Substitutions in a nanobody against an Acinetobacter Imm33 protein

The target was the immunity protein Imm33 domain-containing protein from Acinetobacter.

Target sequence: MKSYQLSPTQIQTLVPHMGSCIASGMITVQGLKVAYMYREEAQSSDESGWVFLSGEEGDDYIEDPENLGFYEVNVIANYDADIIAYLNAPAGSHFARNEQGVFERIDFEAMDLE

Starting nanobody, numbered sequentially along the chain: EVQLVESGGGLVQPGGSLRLSCAASGFTIEDATMSWVRQAPGKGLEWIGRIFEIGGTNYNPSLKSLVTISRDNSKNTLYLQMNSLRAEDTATYYCARDALRPARSGLFDREFDYWGQGTTVTVSS

Nothing was measured in the lab: all structures were computed, and each effect was judged from the predicted interface.

1. The first variant carried D109R in the binder's CDR3, where the aspartate had only grazed target Q43. With this substitution, the binder formed a predicted interaction weaker than that of the reference, meaning the best design so far, here the starting one. The arginine variant could not be placed on the target with confidence. So light an original contact did not explain the loss, though reversing the charge may have disturbed the loop. D109 stayed.

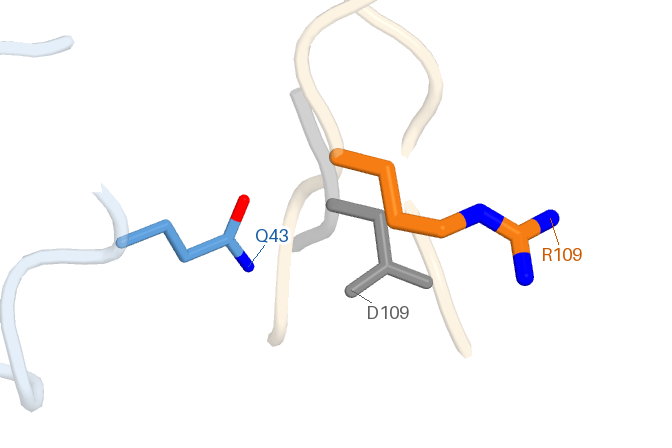
D109R is shown near target Q43, with the old side chain gray, the new one orange and the target's residues blue. In every panel, a dashed line is a polar contact in that particular model; the text follows the consensus of the predictions, so the two can differ.

2. Next came L100F, also in CDR3, where the leucine lay against target I22, L68 and F70. The predicted effect on binding was detrimental, and the leucine stayed. No reliable model of the complex emerged. These target residues formed a hydrophobic patch on strands, and a rigid aromatic ring was perhaps too bulky for the space above it.

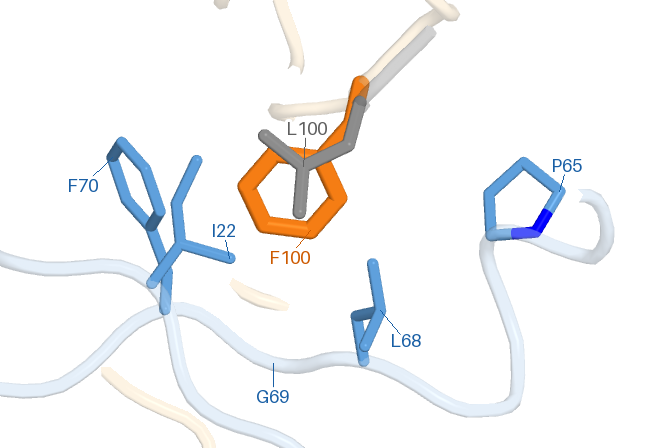
L100F is shown with target I22, P65, L68, G69 and F70.

3. L100R replaced the same leucine, over target I22, L68 and F70, with arginine. This variant's modelled interaction lost strength against the reference, which remained the starting design. Its position on the target was again uncertain, but burying a charge among nonpolar side chains would probably have been costly.

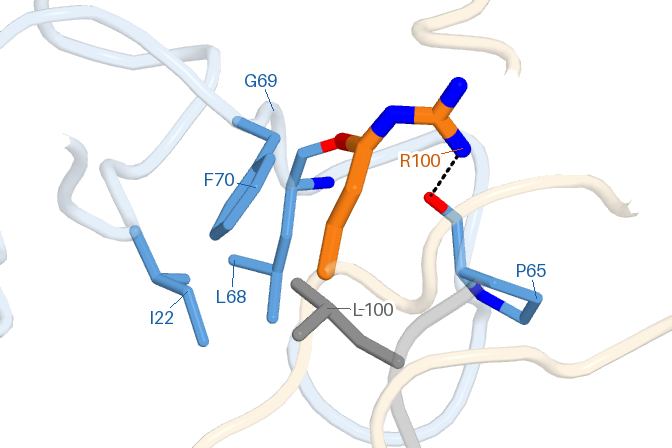
L100R is shown with target I22, P65, L68, G69 and F70.

4. In CDR1, D31Y replaced an aspartate that hydrogen-bonded to the backbone of target M1 and K2. Carrying the tyrosine, the binder was predicted to interact more weakly than the reference, so D31 was retained. There was no dependable structure to inspect. A small carboxylate plausibly suited the backbone amides at the start of the target chain better than a large ring did.

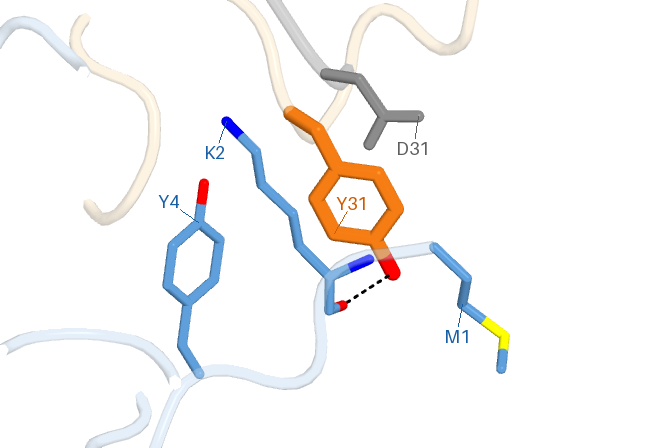
D31Y is shown with target M1, K2 and Y4.

5. N58S shortened a CDR2 side chain that had barely reached D46, in a target loop. The effect on predicted binding was strongly favorable, and this variant became the reference. The serine sat against target D46 and hydrogen-bonded to it. Elsewhere, binder D31 settled against target K2, while binder E53 gained a hydrogen bond and close contact with target Y71 and stopped packing against target Y4. The short hydroxyl side chain probably let CDR2 seat more snugly.

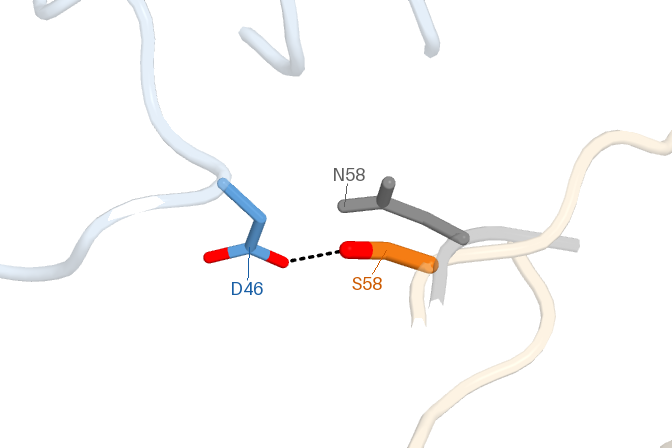
N58S is shown beside target D46.

6. R104N and S105R came together in CDR3. R104 had no lasting contact with the target, and S105 only brushed target D112 and E114. The variant's computed interaction gained strength over the reference, and both substitutions were carried forward. N104 still had no steady partner, and R105 just grazed target F108. Binder T33 gained a hydrogen bond to the backbone of target F70, while the binder's own F108 lost a backbone hydrogen bond to target Q43. These contacts did not clearly explain the gain, and neither substitution could be credited alone.

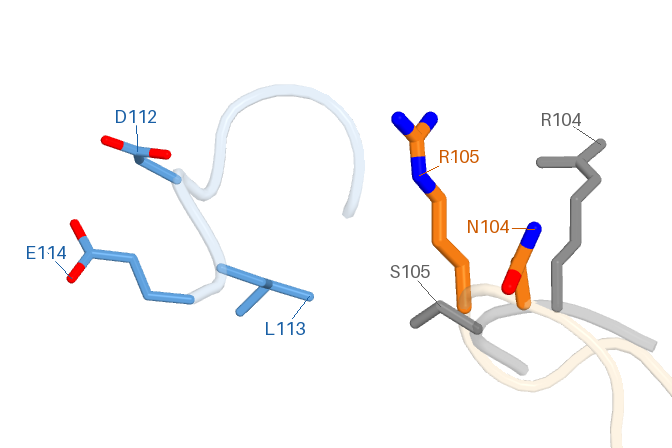
R104N and S105R are shown with target D112, L113 and E114.

7. I54T altered a CDR2 isoleucine nestled among target Y4, P8, I11, T28, Y71, V75 and Y79. With threonine there, the binder formed a predicted interaction far weaker than that of the reference, and I54 stayed. The threonine only skimmed target P8 and Y71, and binder T33 lost its bond to the backbone of target F70. Smaller and more polar, threonine apparently could not fill this largely hydrophobic pocket.

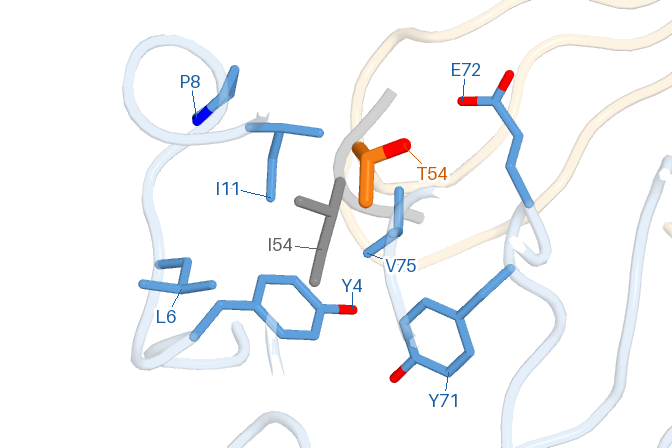
I54T is shown with target Y4, L6, P8, I11, Y71, E72 and V75.

8. D98E and P102G were paired in CDR3, where D98 had rested on target F70 and P102 on the target's helical I62 and E63. Their joint effect on modelled binding was severely detrimental, and neither was kept. E98 still lay against target F70, but G102 made no stable contact. Removing the proline may have cost both packing and loop rigidity, although the longer glutamate could also have contributed.

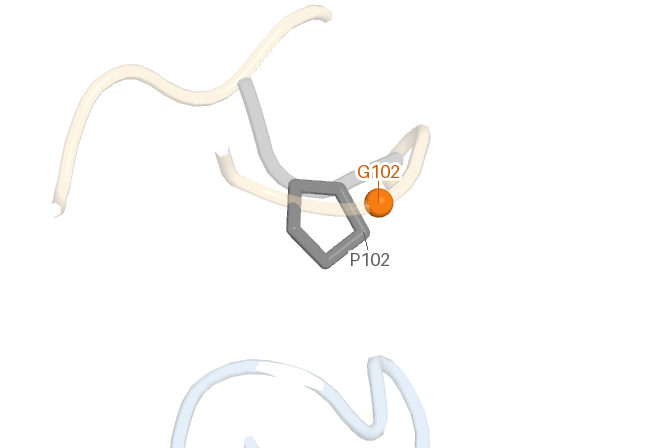
P102G is shown with the old binder laid onto the new pose and no target residue close enough to draw.

9. E53V changed a CDR2 glutamate that formed a salt bridge with target K2, hydrogen-bonded to and lay against target Y4 and Y71, and shared a backbone hydrogen bond with target F70. The variant's predicted interaction lost a great deal of strength against the reference, so E53 stayed. Valine kept only a contact with target Y4, and the neighboring binder I54 lost touch with target I11 and T28. The glutamate's polar network probably also helped hold that isoleucine in its pocket.

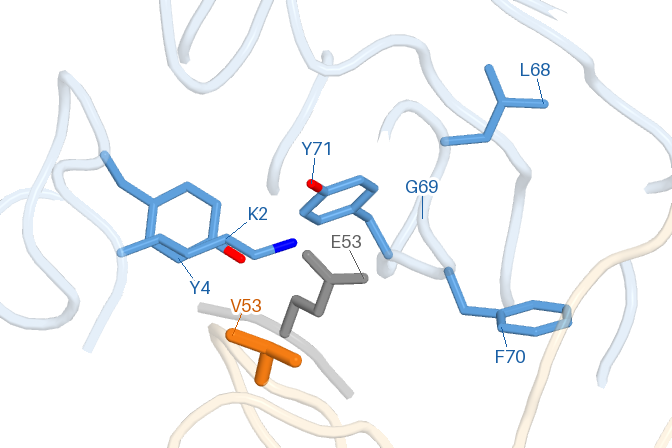
E53V is shown with target K2, Y4, L68, G69, F70 and Y71.

10. L100I exchanged the CDR3 leucine on target I22, L68 and F70 for its isomer. Carrying isoleucine, the binder formed a computed interaction stronger than that of the reference, and took its place. I100 kept the leucine's partners and added target G69. Taken with the phenylalanine and arginine variants, this suggested that the patch preferred a medium-sized aliphatic side chain, with branching near the backbone giving a closer fit.

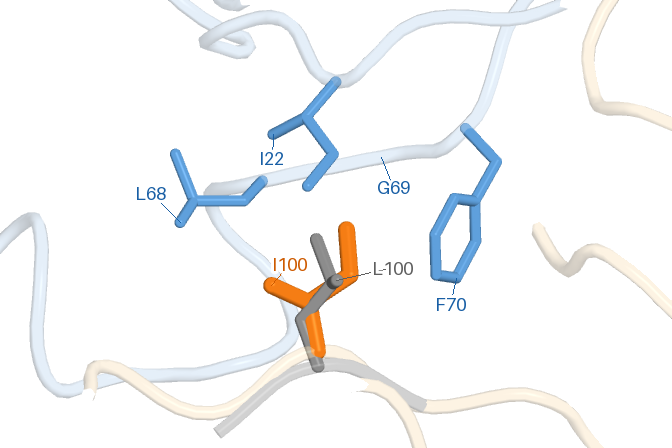
L100I is shown with target I22, L68, G69 and F70.

11. G106F put a ring on a CDR3 glycine whose backbone hydrogen-bonded to target Y38. The predicted effect on binding was about neutral, and the glycine stayed. F106 preserved that bond and leaned on target Y38, L53, M111 and D112. Binder R105 gained a salt bridge with target D59, but binder E53 lost its backbone bond to target F70, and binder P102 parted from target E63. Gains in one place may have been offset by losses in another.

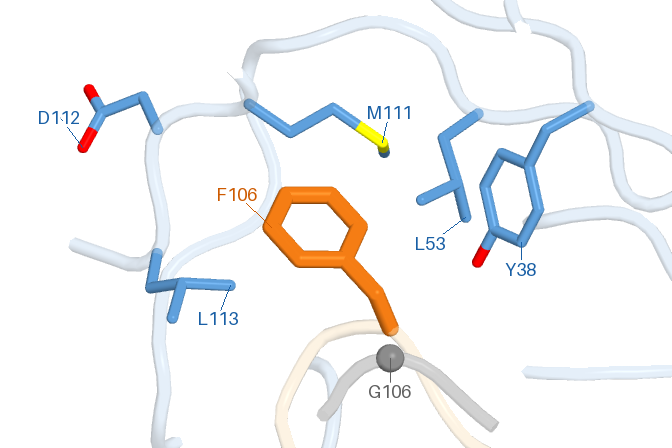
G106F is shown with target Y38, L53, M111, D112 and L113.

12. E53W and I54Y placed aromatic rings side by side in CDR2. E53 had bonded to target K2, Y4, F70 and Y71, and I54 had occupied the pocket lined by target P8, I11, V75 and their neighbors. This variant's modelled interaction fell far below the strength of the reference, and both substitutions were dropped. W53 touched target Y4 and Y71 and bonded to the backbone of target F70, but the salt bridge was gone. Y54 lay against target Y71 and V75 and hydrogen-bonded to target E72, leaving much of the pocket untouched. Either the lost charge or the poorer fit could have been responsible.

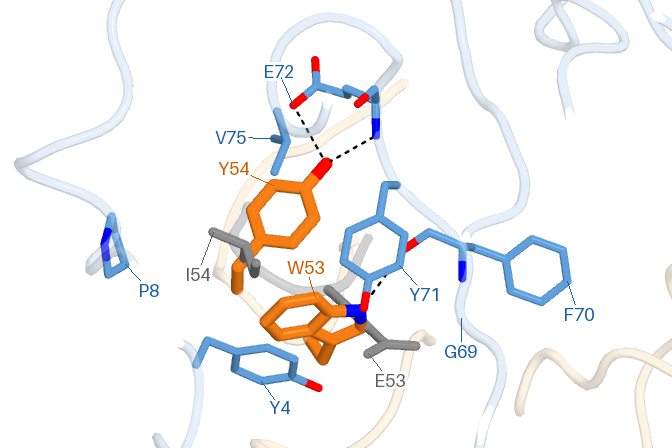
E53W and I54Y are shown with target Y4, P8, G69, F70, Y71, E72 and V75.

13. F52Y added a hydroxyl to a CDR2 ring that rested on target S20, F70, Y71 and E72. Its effect on predicted binding was favorable, making this variant the reference. The tyrosine held those contacts and added hydrogen bonds to target S20 and D46. Binder W47, in the framework, came against target D46, while binder S58 gave up its hydrogen bond to that residue. The likely benefit was reaching polar partners without sacrificing the ring's packing.

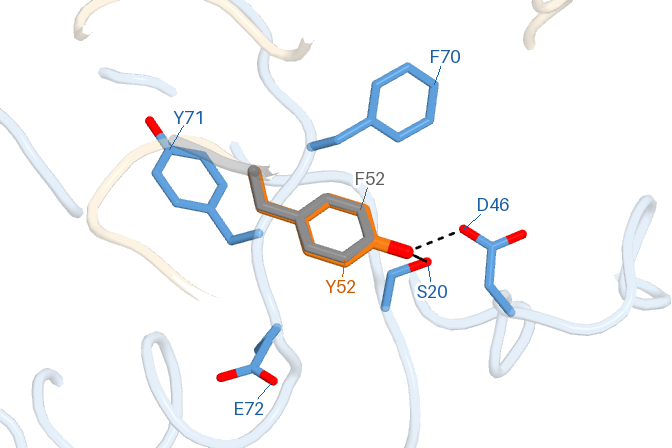
F52Y is shown with target S20, D46, F70, Y71 and E72.

14. E53D kept the charge but shortened the CDR2 glutamate that engaged target K2, Y4, Y71 and the F70 backbone. With aspartate, the binder was predicted to interact far more weakly than the reference, so E53 was retained. D53 managed only a hydrogen bond to target Y4, and CDR1 lost contacts with target M1 and K2. Charge alone was evidently not enough, and the position seemed to need glutamate's reach as well.

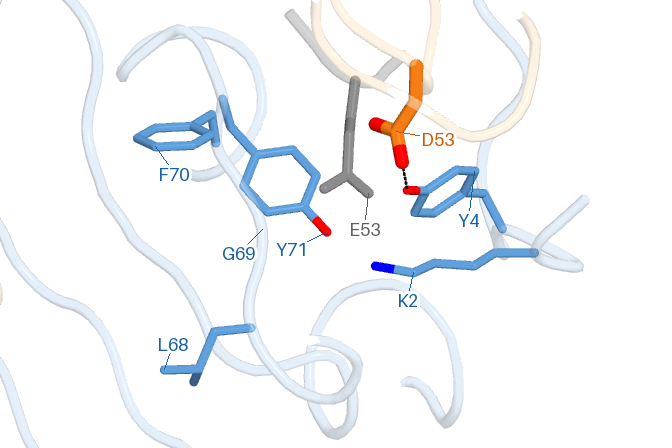
E53D is shown with target K2, Y4, L68, G69, F70 and Y71.

15. G55N replaced a CDR2 glycine that had only brushed target E72. The computed effect on binding was essentially neutral, and the reference was unchanged. The asparagine made glancing contacts with target P8, I11, E72 and V75, while binder Y52 lost its bond to target S20 and binder I54 its contact with target I11. There appeared to be room for this side chain, but little for it to grip.

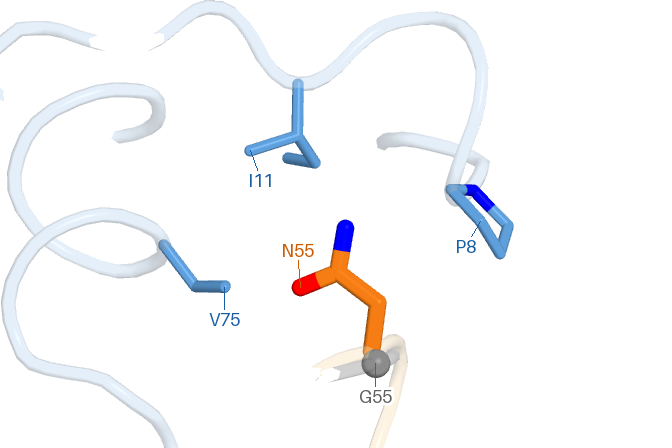
G55N is shown with target P8, I11 and V75.

16. E30S removed a CDR1 charge that lay in light contact with target M1 and Y4. The variant's predicted interaction roughly kept the strength of the reference, and the substitution was not carried forward. S30 hydrogen-bonded to target Y4 through its backbone, and the side chain at this position probably mattered little.

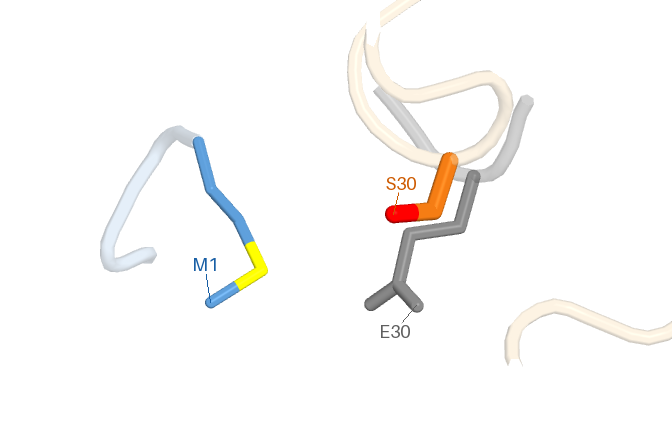
E30S is shown beside target M1.

17. S58N restored the original CDR2 asparagine where the serine now simply rested against target D46. Carrying it, the binder formed a modelled interaction weaker than that of the reference, so S58 stayed. N58 still touched target D46 and gained hydrogen bonds to target H17 and E72, but binder Y52 lost its bond to target S20. The larger amide may have unsettled the seating of CDR2. Serine was favored with either ring at binder position 52, hinting that its small size mattered more than any particular hydrogen bond.

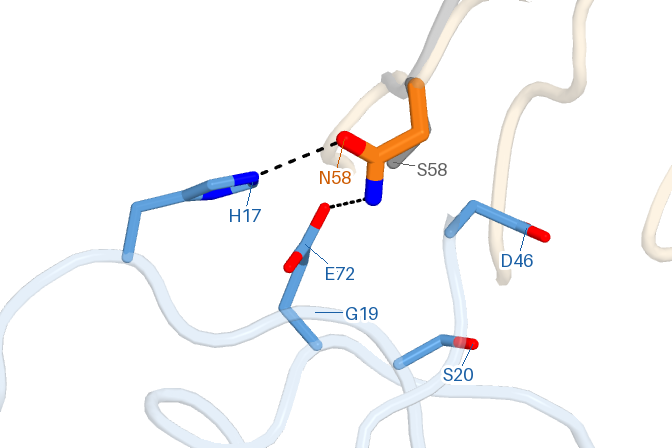
S58N is shown with target H17, G19, S20, D46 and E72.

18. R110P replaced a CDR3 arginine that formed salt bridges with target E40 and E47 and lay along target Q43 and F70. The variant's computed interaction lost much of the reference's strength, and R110 stayed. Proline touched only target F70. Binder Y52 also lost its bonds to target S20 and D46, and binder E53 its backbone bond to target F70. Removing the positive charge from this acidic loop was a likely cause, perhaps compounded by proline's constraint on the backbone.

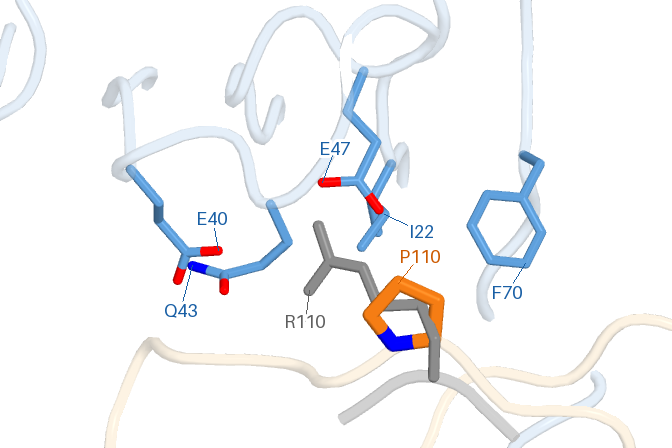
R110P is shown with target I22, E40, Q43, E47 and F70.

The best design overall was variant 13, which combined F52Y, N58S, L100I, R104N and S105R. Its predicted interaction was far stronger than that of the starting nanobody, and its interface was modelled with confidence.

Final sequence: EVQLVESGGGLVQPGGSLRLSCAASGFTIEDATMSWVRQAPGKGLEWIGRIYEIGGTSYNPSLKSLVTISRDNSKNTLYLQMNSLRAEDTATYYCARDAIRPANRGLFDREFDYWGQGTTVTVSS

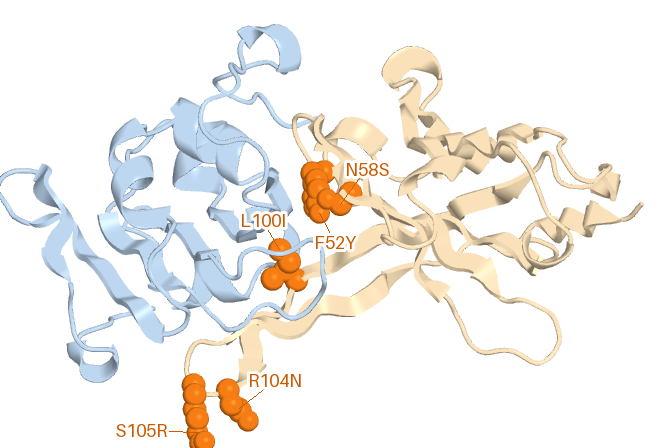
The whole final complex is shown with the target pale blue, the binder pale orange and the side chains that differ from the start as orange spheres.

So what did this target want from a binder? The predictions favored a close fit around the target strand from L68 to E72, with polar anchors around it. In the binder's CDR2, that meant tyrosine at 52 to pack on the strand and bond to target S20 and D46, glutamate at 53 to reach target K2, Y4 and Y71, isoleucine at 54 to fill the hydrophobic pocket, and a small serine at 58 beside target D46. Binder R50 also paired with that aspartate, though it was never varied.

In CDR3, the predictions favored isoleucine at 100 on the hydrophobic patch and arginine at 110 facing target E40 and E47. They also favored keeping binder D109, along with D31 in CDR1 against the start of the target chain. Binder N104 with R105, and D98 with P102, were supported only as pairs.

The predictions argued against shortening or neutralizing binder E53, putting a small polar residue at 54, placing large rings at 53 and 54 together, introducing a ring or a positive charge at 100, and using proline at 110. New contacts at binder positions 30, 55 and 106 brought no clear predicted gain. Side chains whose length, shape and charge matched the central sites counted for more than simply touching more of the target.